Minibinder substitutions against a Dyadobacter nucleotidyltransferase

The target was a nucleotidyltransferase from Dyadobacter, or possibly one domain of it.

Target sequence: MSHTASFKDVLATLIKHEVEYLVVGGVAVGYYGYIRMSVASNGQFVDEPDLDIWFNPTYSNYYLLLDALEAIQIDVARLKAEQAPDPRHSFLRYKLGDCTLDLLPQIKAPIRFRDAFERRRAFIRDSIEIFIISIEDLIADKEASGRPKDLVDIAHLKKMYFPLK

Starting binder sequence: MKAEIRKMLDEGKAEELVKIMLERAKKAGPEDLDELLKFQKAVHDVVRDAPKEERAEFDEHQEAFADEIIEELKARIEARKIKDAVEAAQ

This is the structural model for those sequences.
């Protein structure tokens, strides 16, 4: 049975193994909402139940990612043995103790990982530097997805960060 | 094998290495598949263990040929599966 890893264990192992990644999705929205609310209120943060990680889909980074997952007791032996892996199409999902981990080789927006990574925002939490997709790229990704909840998130983010018209 | 790959990367020949990966994949016959796959894996292992800047340089060159390399590998794997199935039926 795999060990019950936490949200924090994932981020720690990604950093330790030098995996190139960006936090995206709902957790990223939370960080942007938290930062604005923290300035306006008490700085309290709420953990998100799902962790969406966009990883750089190169072979070198993919194998670093597999090593990082193995270090927190996720069974990746089959993935390491795959004869012709294609990291650019390797979507992985693992249920962990406090979250569901989604590992995405791409997002819905037509943005290259390297370009998004150059625009990344860094946050420090519990002495861990966390890389988050930029606000602009997050909005673009949600526009490309177009789900009702994404439209709500877009409106919220635009109101918070682009209030002037 | 890994020592030779390491030497090429030390000499700044990342692009040449990627082109060798593609060339070998294109030239491989069914009897060459195991060696081809070992070579591909060895390159990825050496690059994974390389310094960050070296990995980034190699990845940029590999991205340019990634689709073609993967198509060639998949074609060789499929051809071997067909050959093995035919031989097993005899």
């Amino acid at each position: 049975m795999s060990h019950t890893a936490s949200f924090k264990d994932v981020l720690a192992t990604l950093i330790k193994h030098e995996v190139e990644y960006l936090v995206v999705g709902g957790v990223a929205v939370g960080y942007y909402g938290y930062i604005r609310m923290s300035v306006a209120s008490n700085g309290q943060f709420v953990d998100e139940p799902d962790l969406d990680i966009w990883f750089n889909p190169t072979y070198s980074n993919y194998y670093l990612l597999l090593d990082a997952l193995e270090a927190i007791q996720i069974d990746v032996a089959r993935l390491k043995a795959e004869q012709a892996p294609d990291p650019r199409h390797s979507f992985l999902r693992y249920k962990l103790g406090d979250c569901t981990l989604d590992l995405l080789p791409q997002i819905k927006a037509p943005i290259r990982f390297r370009d998004a990574f150059e625009r990344r925002r860094a946050f420090i939490r519990d002495s861990i530097e966390i890389f988050i997709i930029s606000i602009e790229d997050l909005i673009a990704d949600k526009e490309a997805s177009g789900r009702p909840k994404d439209l709500v998130d877009i409106a919220h983010l635009k109101k918070m960060y682009f209030p002037l018209k | 094998m890994k020592a030779e790959i390491r030497k090429m990367l030390d000499e700044g020949k990342a692009e040449e290495l990627v082109k060798i990966m593609l060339e070998r994949a294109k030239k491989a016959g069914p009897e060459d598949l195991d060696e081809l796959l070992k070579f591909q894996k060895a390159v990825h292992d050496v690059v994974r263990d390389a310094p960050k800047e070296e990995r980034a340089e190699f990845d940029e060159h590999q991205e340019a040929f990634a689709d073609e390399i993967i198509e060639e590998l998949k074609a060789r794997i499929e051809a071997r599966k067909i050959k093995d199935a035919v031989e097993a039926a005899q």

Every structure and binding effect described here was predicted by computation rather than measured.

The first mutant, Asp67Glu in the binder's fourth helix, was predicted to bind about as well as the starting design. The aspartate had formed a salt bridge with target Arg88, which the longer glutamate only grazed. Elsewhere, binder Lys74 paired with target Asp86, while binder Arg48 lost its bridge to the target's own Asp67. These shifts may have offset one another, and the starting design remained the running best.

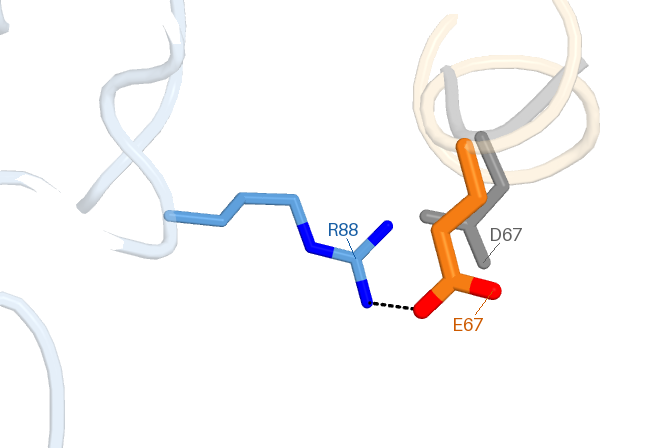
Asp67Glu beside target Arg88, with the old side chain gray, the new one orange and target residues blue. Dashes in these pictures mark polar contacts in a single prediction; only those that persist from model to model count as bonds in the text.

Asp59Ser, in the same helix, was predicted to diminish binding greatly. Binder Asp59 had hydrogen-bonded to target Thr58 and Ser60, and without it no reliable complex emerged. Serine is shorter and uncharged, so it probably could not replace a carboxylate that engaged both residues at once.

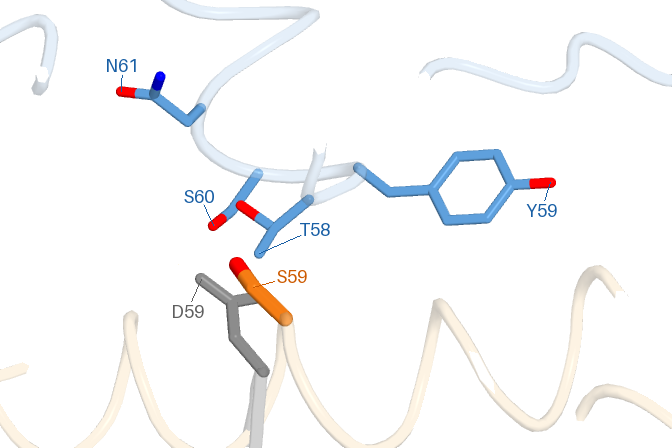
Asp59Ser, laid onto the earlier design's pose, with target Thr58, Tyr59, Ser60 and Asn61.

Glu63Asp left predicted binding essentially unchanged and was not kept. This fourth-helix glutamate had only brushed target Arg112, and the aspartate made similarly faint contact with target Thr58 and Arg88, suggesting a peripheral position. The salt bridges of binder Arg48 and Arg55 also disappeared, at no evident cost.

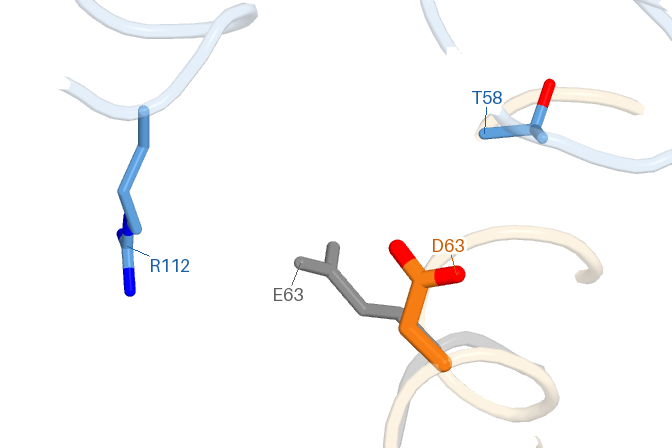
Glu63Asp with target Thr58 and Arg112.

Arg55Lys/Ile77Arg, both in the fourth helix, underperformed badly in silico. Binder Arg55 had paired with target Glu18 and rested against Ser60, while binder Ile77 lay just within reach of target Gln83 and Ala84. The mutant could not be placed with confidence. Lysine keeps the charge but lacks arginine's broad guanidinium group, and the other substitution put a long, charged side chain at a nonpolar position. Either could have been responsible.

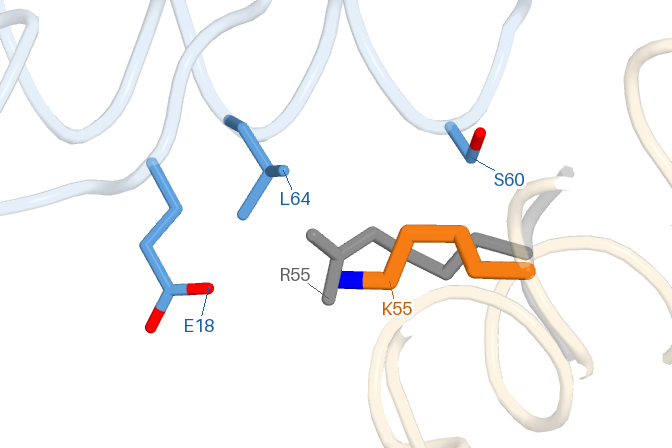
Arg55Lys with target Glu18, Ser60 and Leu64.

His44Ile, in the binder's third helix, was level with the running best by the score and was not adopted. Isoleucine lay against target Tyr59 and Tyr63 just as histidine had. The two aromatic rings apparently needed a surface to rest on more than they needed histidine's hydrogen-bonding ability.

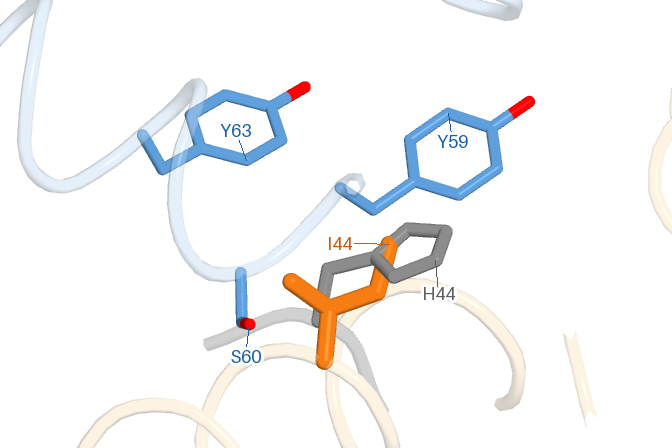
His44Ile with target Tyr59, Ser60 and Tyr63.

His44Glu was a poorer predicted binder, and its placement on the target was uncertain. Glutamate would bring a negative charge to the tyrosine pair that had accommodated both histidine and isoleucine. The cost of partly burying a carboxylate there is a plausible explanation.

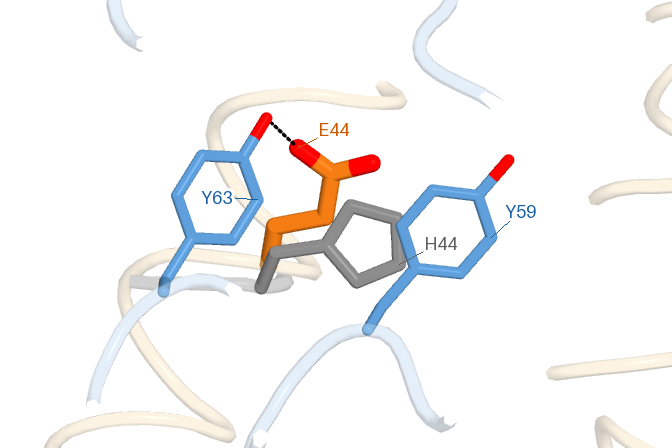
His44Glu with target Tyr59 and Tyr63.

Arg55Glu/Ile77Val was predicted to bind worse than the running best. No dependable binding geometry was found. Reversing the charge at binder position 55 would replace the salt bridge to target Glu18 with repulsion, while valine would shorten an already marginal contact with target Gln83 and Ala84. The charge reversal was the likelier cause, although it was not tested alone.

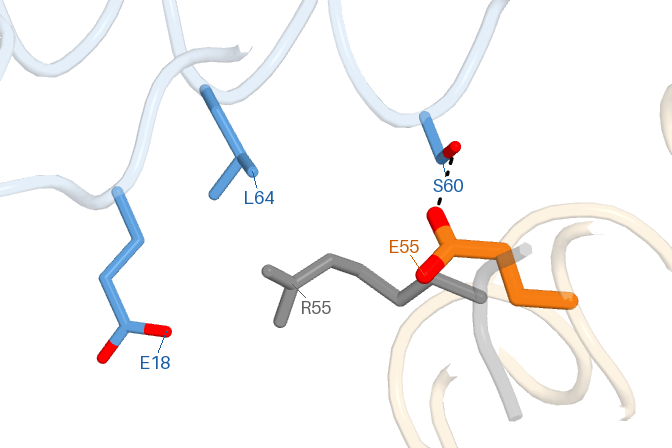
Arg55Glu with target Glu18, Ser60 and Leu64.

Glu63Asp/Ile77Met made no appreciable difference in silico. Binder Asp63 again skimmed target Thr58 and Arg88, and the flexible methionine settled against target Ala84 more fully than isoleucine had. Binder Lys74 gained a salt bridge to target Asp86, but binder Arg48 lost its own. With no net benefit, the starting design stayed in place.

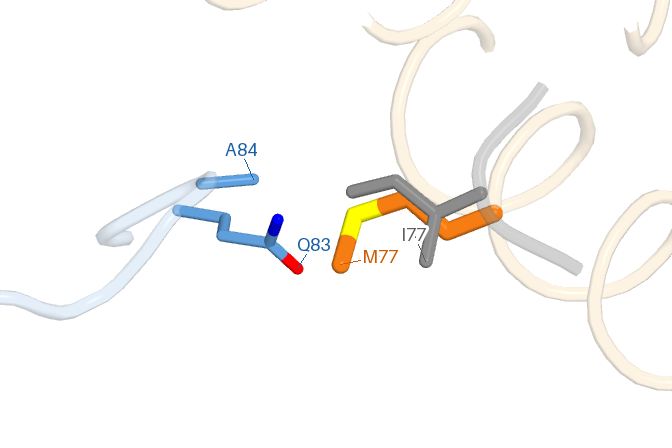
Ile77Met with target Gln83 and Ala84.

Leu37Ala/Leu73Ala was far inferior by the score. From the binder's third and fourth helices, these leucines had covered target Gln83 and Ala84 respectively, neighbors in one loop. Cutting both back to methyl groups left no trustworthy model of the complex. Lost nonpolar contact with the loop was a likely reason, but this mutant could not show which leucine mattered more.

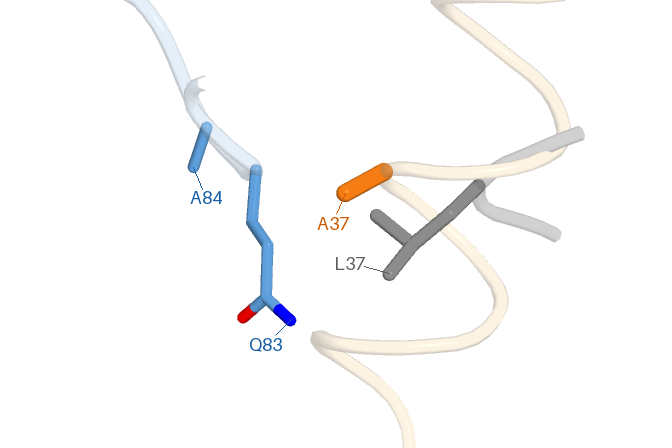
Leu37Ala with target Gln83 and Ala84.

Gln62Ala was predicted to boost binding greatly and became the running best. The glutamine, in the fourth helix, had pressed against target Tyr59, whereas alanine touched it only lightly. Nearby, binder Asp59 gained a hydrogen bond to the backbone of target Ser60. Removing a bulky polar side chain may have let the helix seat more closely, and alanine's preference for helices may also have helped.

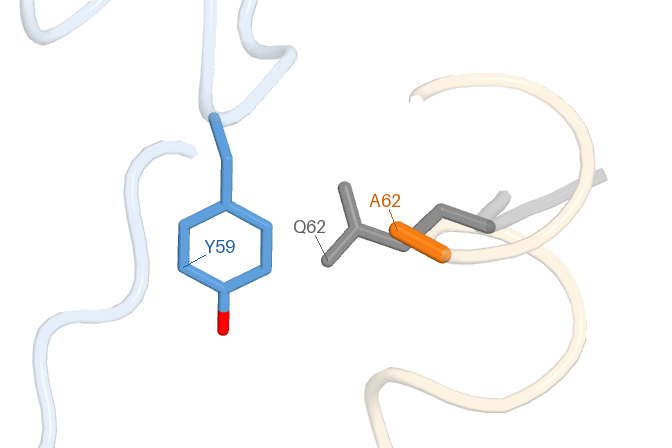
Gln62Ala with target Tyr59.

Arg48Tyr/Arg55Lys, made on the Ala62 design, was a much poorer predicted binder. Binder Arg48, in the third helix, had lain along target Tyr63 and Leu64 and paired with target Asp67. Binder Arg55 had bridged to target Glu18 and touched Ser60 and Leu64. Each arginine thus supplied both charge and contact surface, and replacing the two together left the binding mode unresolved. Their separate contributions could not be told apart.

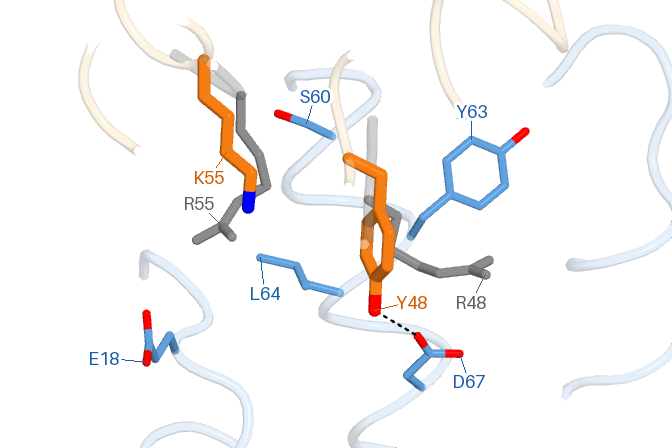
Arg48Tyr/Arg55Lys with target Glu18, Ser60, Tyr63, Leu64 and Asp67.

Lys41His/Arg48Tyr underperformed the running best in silico. Binder Lys41, in the third helix, had scarcely reached target Lys80, whereas histidine hydrogen-bonded to the backbone of target Gln83. Tyrosine kept the contacts with target Tyr63 and Leu64 but offered target Asp67 a neutral hydrogen bond in place of a salt bridge. Binder His44 also lost target Tyr63, and binder Arg55 lost target Glu18 and Ser60. New salt bridges from binder Glu60 and Lys74 to target Arg112 and Asp86 apparently did not compensate for the disturbance around the target helix.

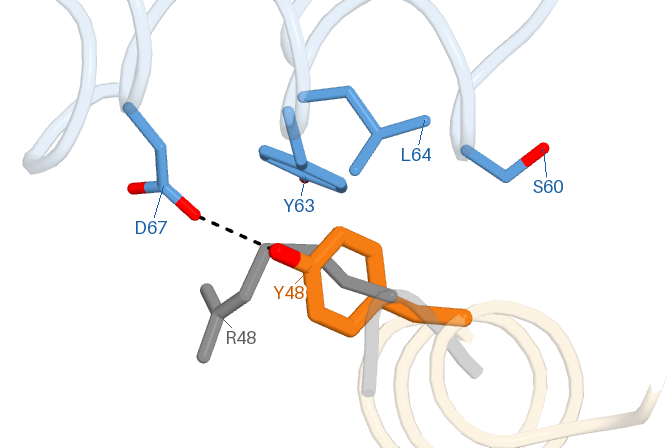
Arg48Tyr with target Ser60, Tyr63, Leu64 and Asp67.

Lys41Leu/Asp67Asn was predicted to bind far worse, and the model gave it no settled position on the target. Leucine removed only a faint contact with target Lys80, while asparagine removed the charge that binder Asp67 had presented to target Arg88. Since glutamate had been tolerated with little direct contact, a negative charge in this area may matter more than the exact bridge. The leucine could also have contributed.

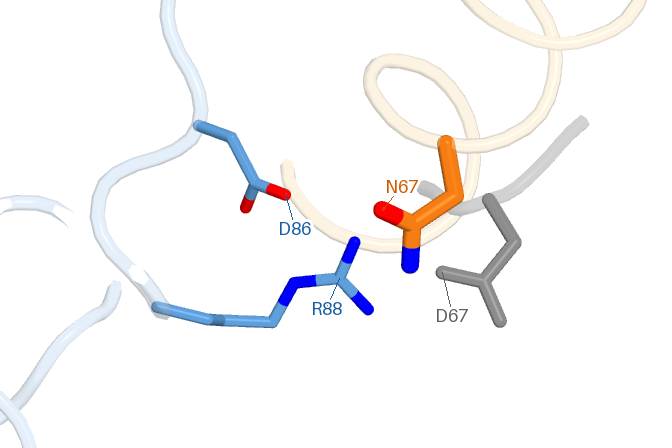
Asp67Asn, laid onto the earlier design's pose, with target Asp86 and Arg88.

Lys41His/Ile70Leu was superior by the score and was carried forward with Ala62. This time binder His41 hydrogen-bonded to the backbone of target Glu82, and the substitution also removed a positive charge from beside target Lys80. In the fourth helix, Ile70 had contacted target Asp86, while leucine, which branches farther from the backbone, reached target Ala84 as well. Both changes plausibly improved the fit to this loop, so neither could take sole credit.

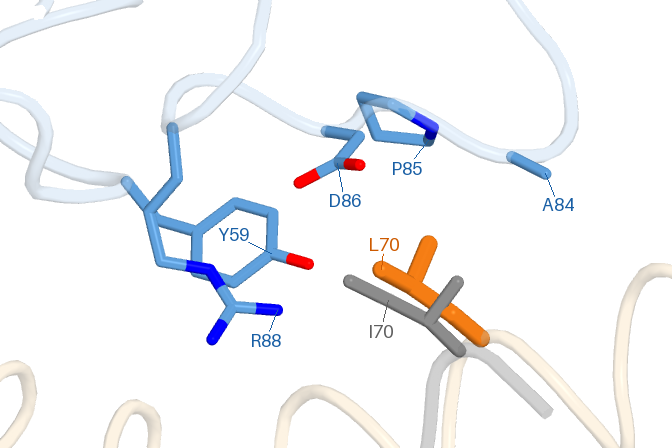
Ile70Leu with target Tyr59, Ala84, Pro85, Asp86 and Arg88.

Leu37Val was a better predicted binder and joined the running best. Valine sat against target Gln83 as leucine had, so the contacts did not explain the gain. A more compact nonpolar side chain may simply have fitted the loop more comfortably.

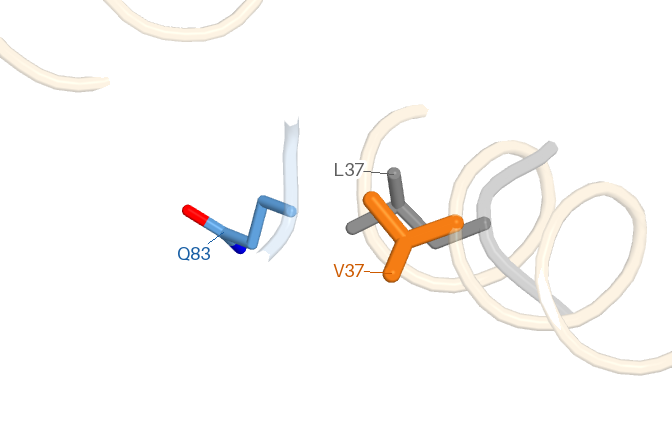
Leu37Val with target Gln83.

Asp59Glu/Leu70Tyr was predicted to diminish binding sharply. Binder Glu59 still hydrogen-bonded to target Ser60 and added a bond to the backbone of target Tyr59, but lost the one to Thr58. Binder Tyr70 contacted target Ala84 and Asp86, like the leucine before it. Binder Asp67, however, now lay close to the similarly charged target Asp86. Either larger side chain may have shifted the helix unfavorably, despite the plentiful contacts.

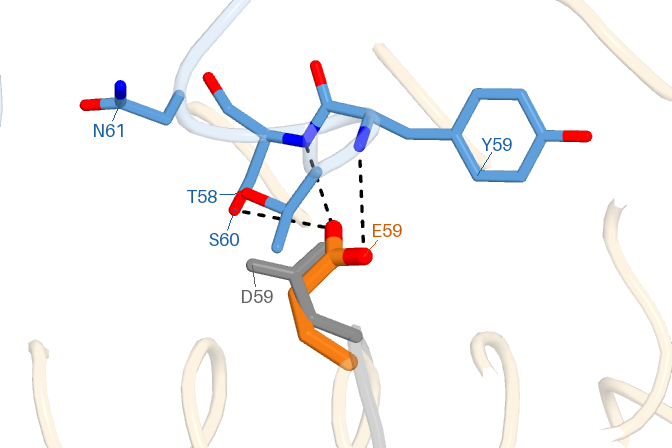
Asp59Glu with target Thr58, Tyr59, Ser60 and Asn61.

Leu73Ala, on its own, was far inferior to the running best by the score. Binder Leu73 had covered target Ala84, which alanine could hardly reach. This supported a need for nonpolar bulk here and suggested that losing Leu73 could account for much of the earlier Leu37Ala/Leu73Ala result.

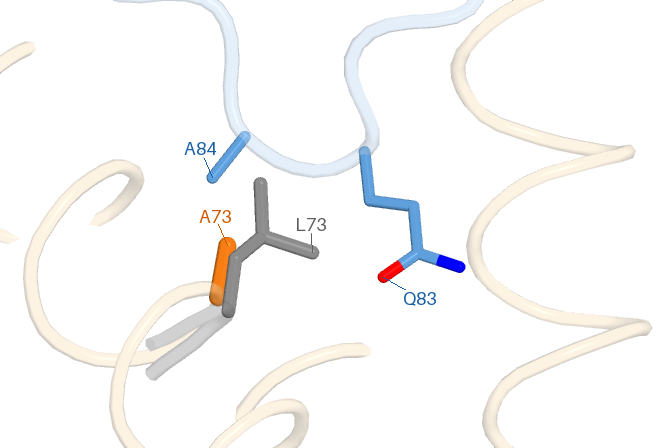
Leu73Ala with target Gln83 and Ala84.

The best design overall was Leu37Val/Lys41His/Gln62Ala/Ile70Leu, which had a confidently modelled interface and was predicted to bind far better than the starting design.

Final binder sequence: MKAEIRKMLDEGKAEELVKIMLERAKKAGPEDLDELVKFQHAVHDVVRDAPKEERAEFDEHAEAFADEILEELKARIEARKIKDAVEAAQ

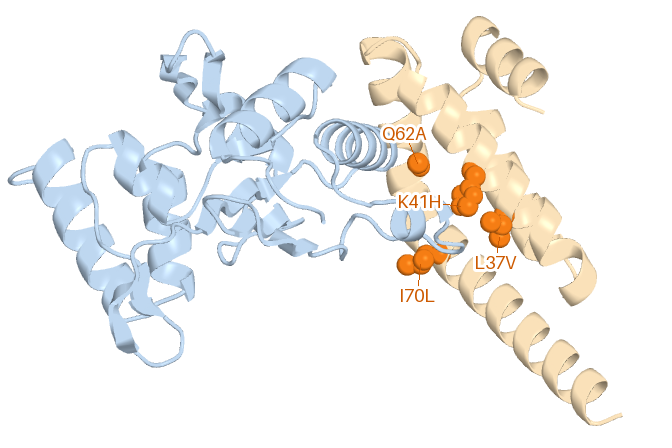
The final complex, with the target pale blue, the binder pale orange and side chains that differ from the start shown as orange spheres.

Around the target helix carrying Tyr59, Ser60, Tyr63 and Leu64, the predictions favored aspartate at binder position 59 to hydrogen-bond to target Thr58 and Ser60, a small alanine at 62 beside target Tyr59, and histidine or isoleucine at 44 against the two tyrosines. They also favored keeping binder Arg48 and Arg55 opposite target Asp67 and Glu18, although those arginines were only replaced in double mutants and their salt bridges were not always essential.

Along the target stretch from Ala81 to Arg88, the predictions favored moderately sized nonpolar side chains: binder Val37 against Gln83, and binder Leu70 and above all Leu73 against Ala84. Histidine at binder position 41, which bonded to the loop backbone, was favored together with Leu70, and an acid at binder position 67 appeared to suit target Arg88. Binder position 63 tolerated either acid, and 77 accepted isoleucine or methionine. The changes most clearly disfavored were serine at 59, glutamate at 44 and alanine at 73, with enlargement of 59 and 70 together also predicted to be costly.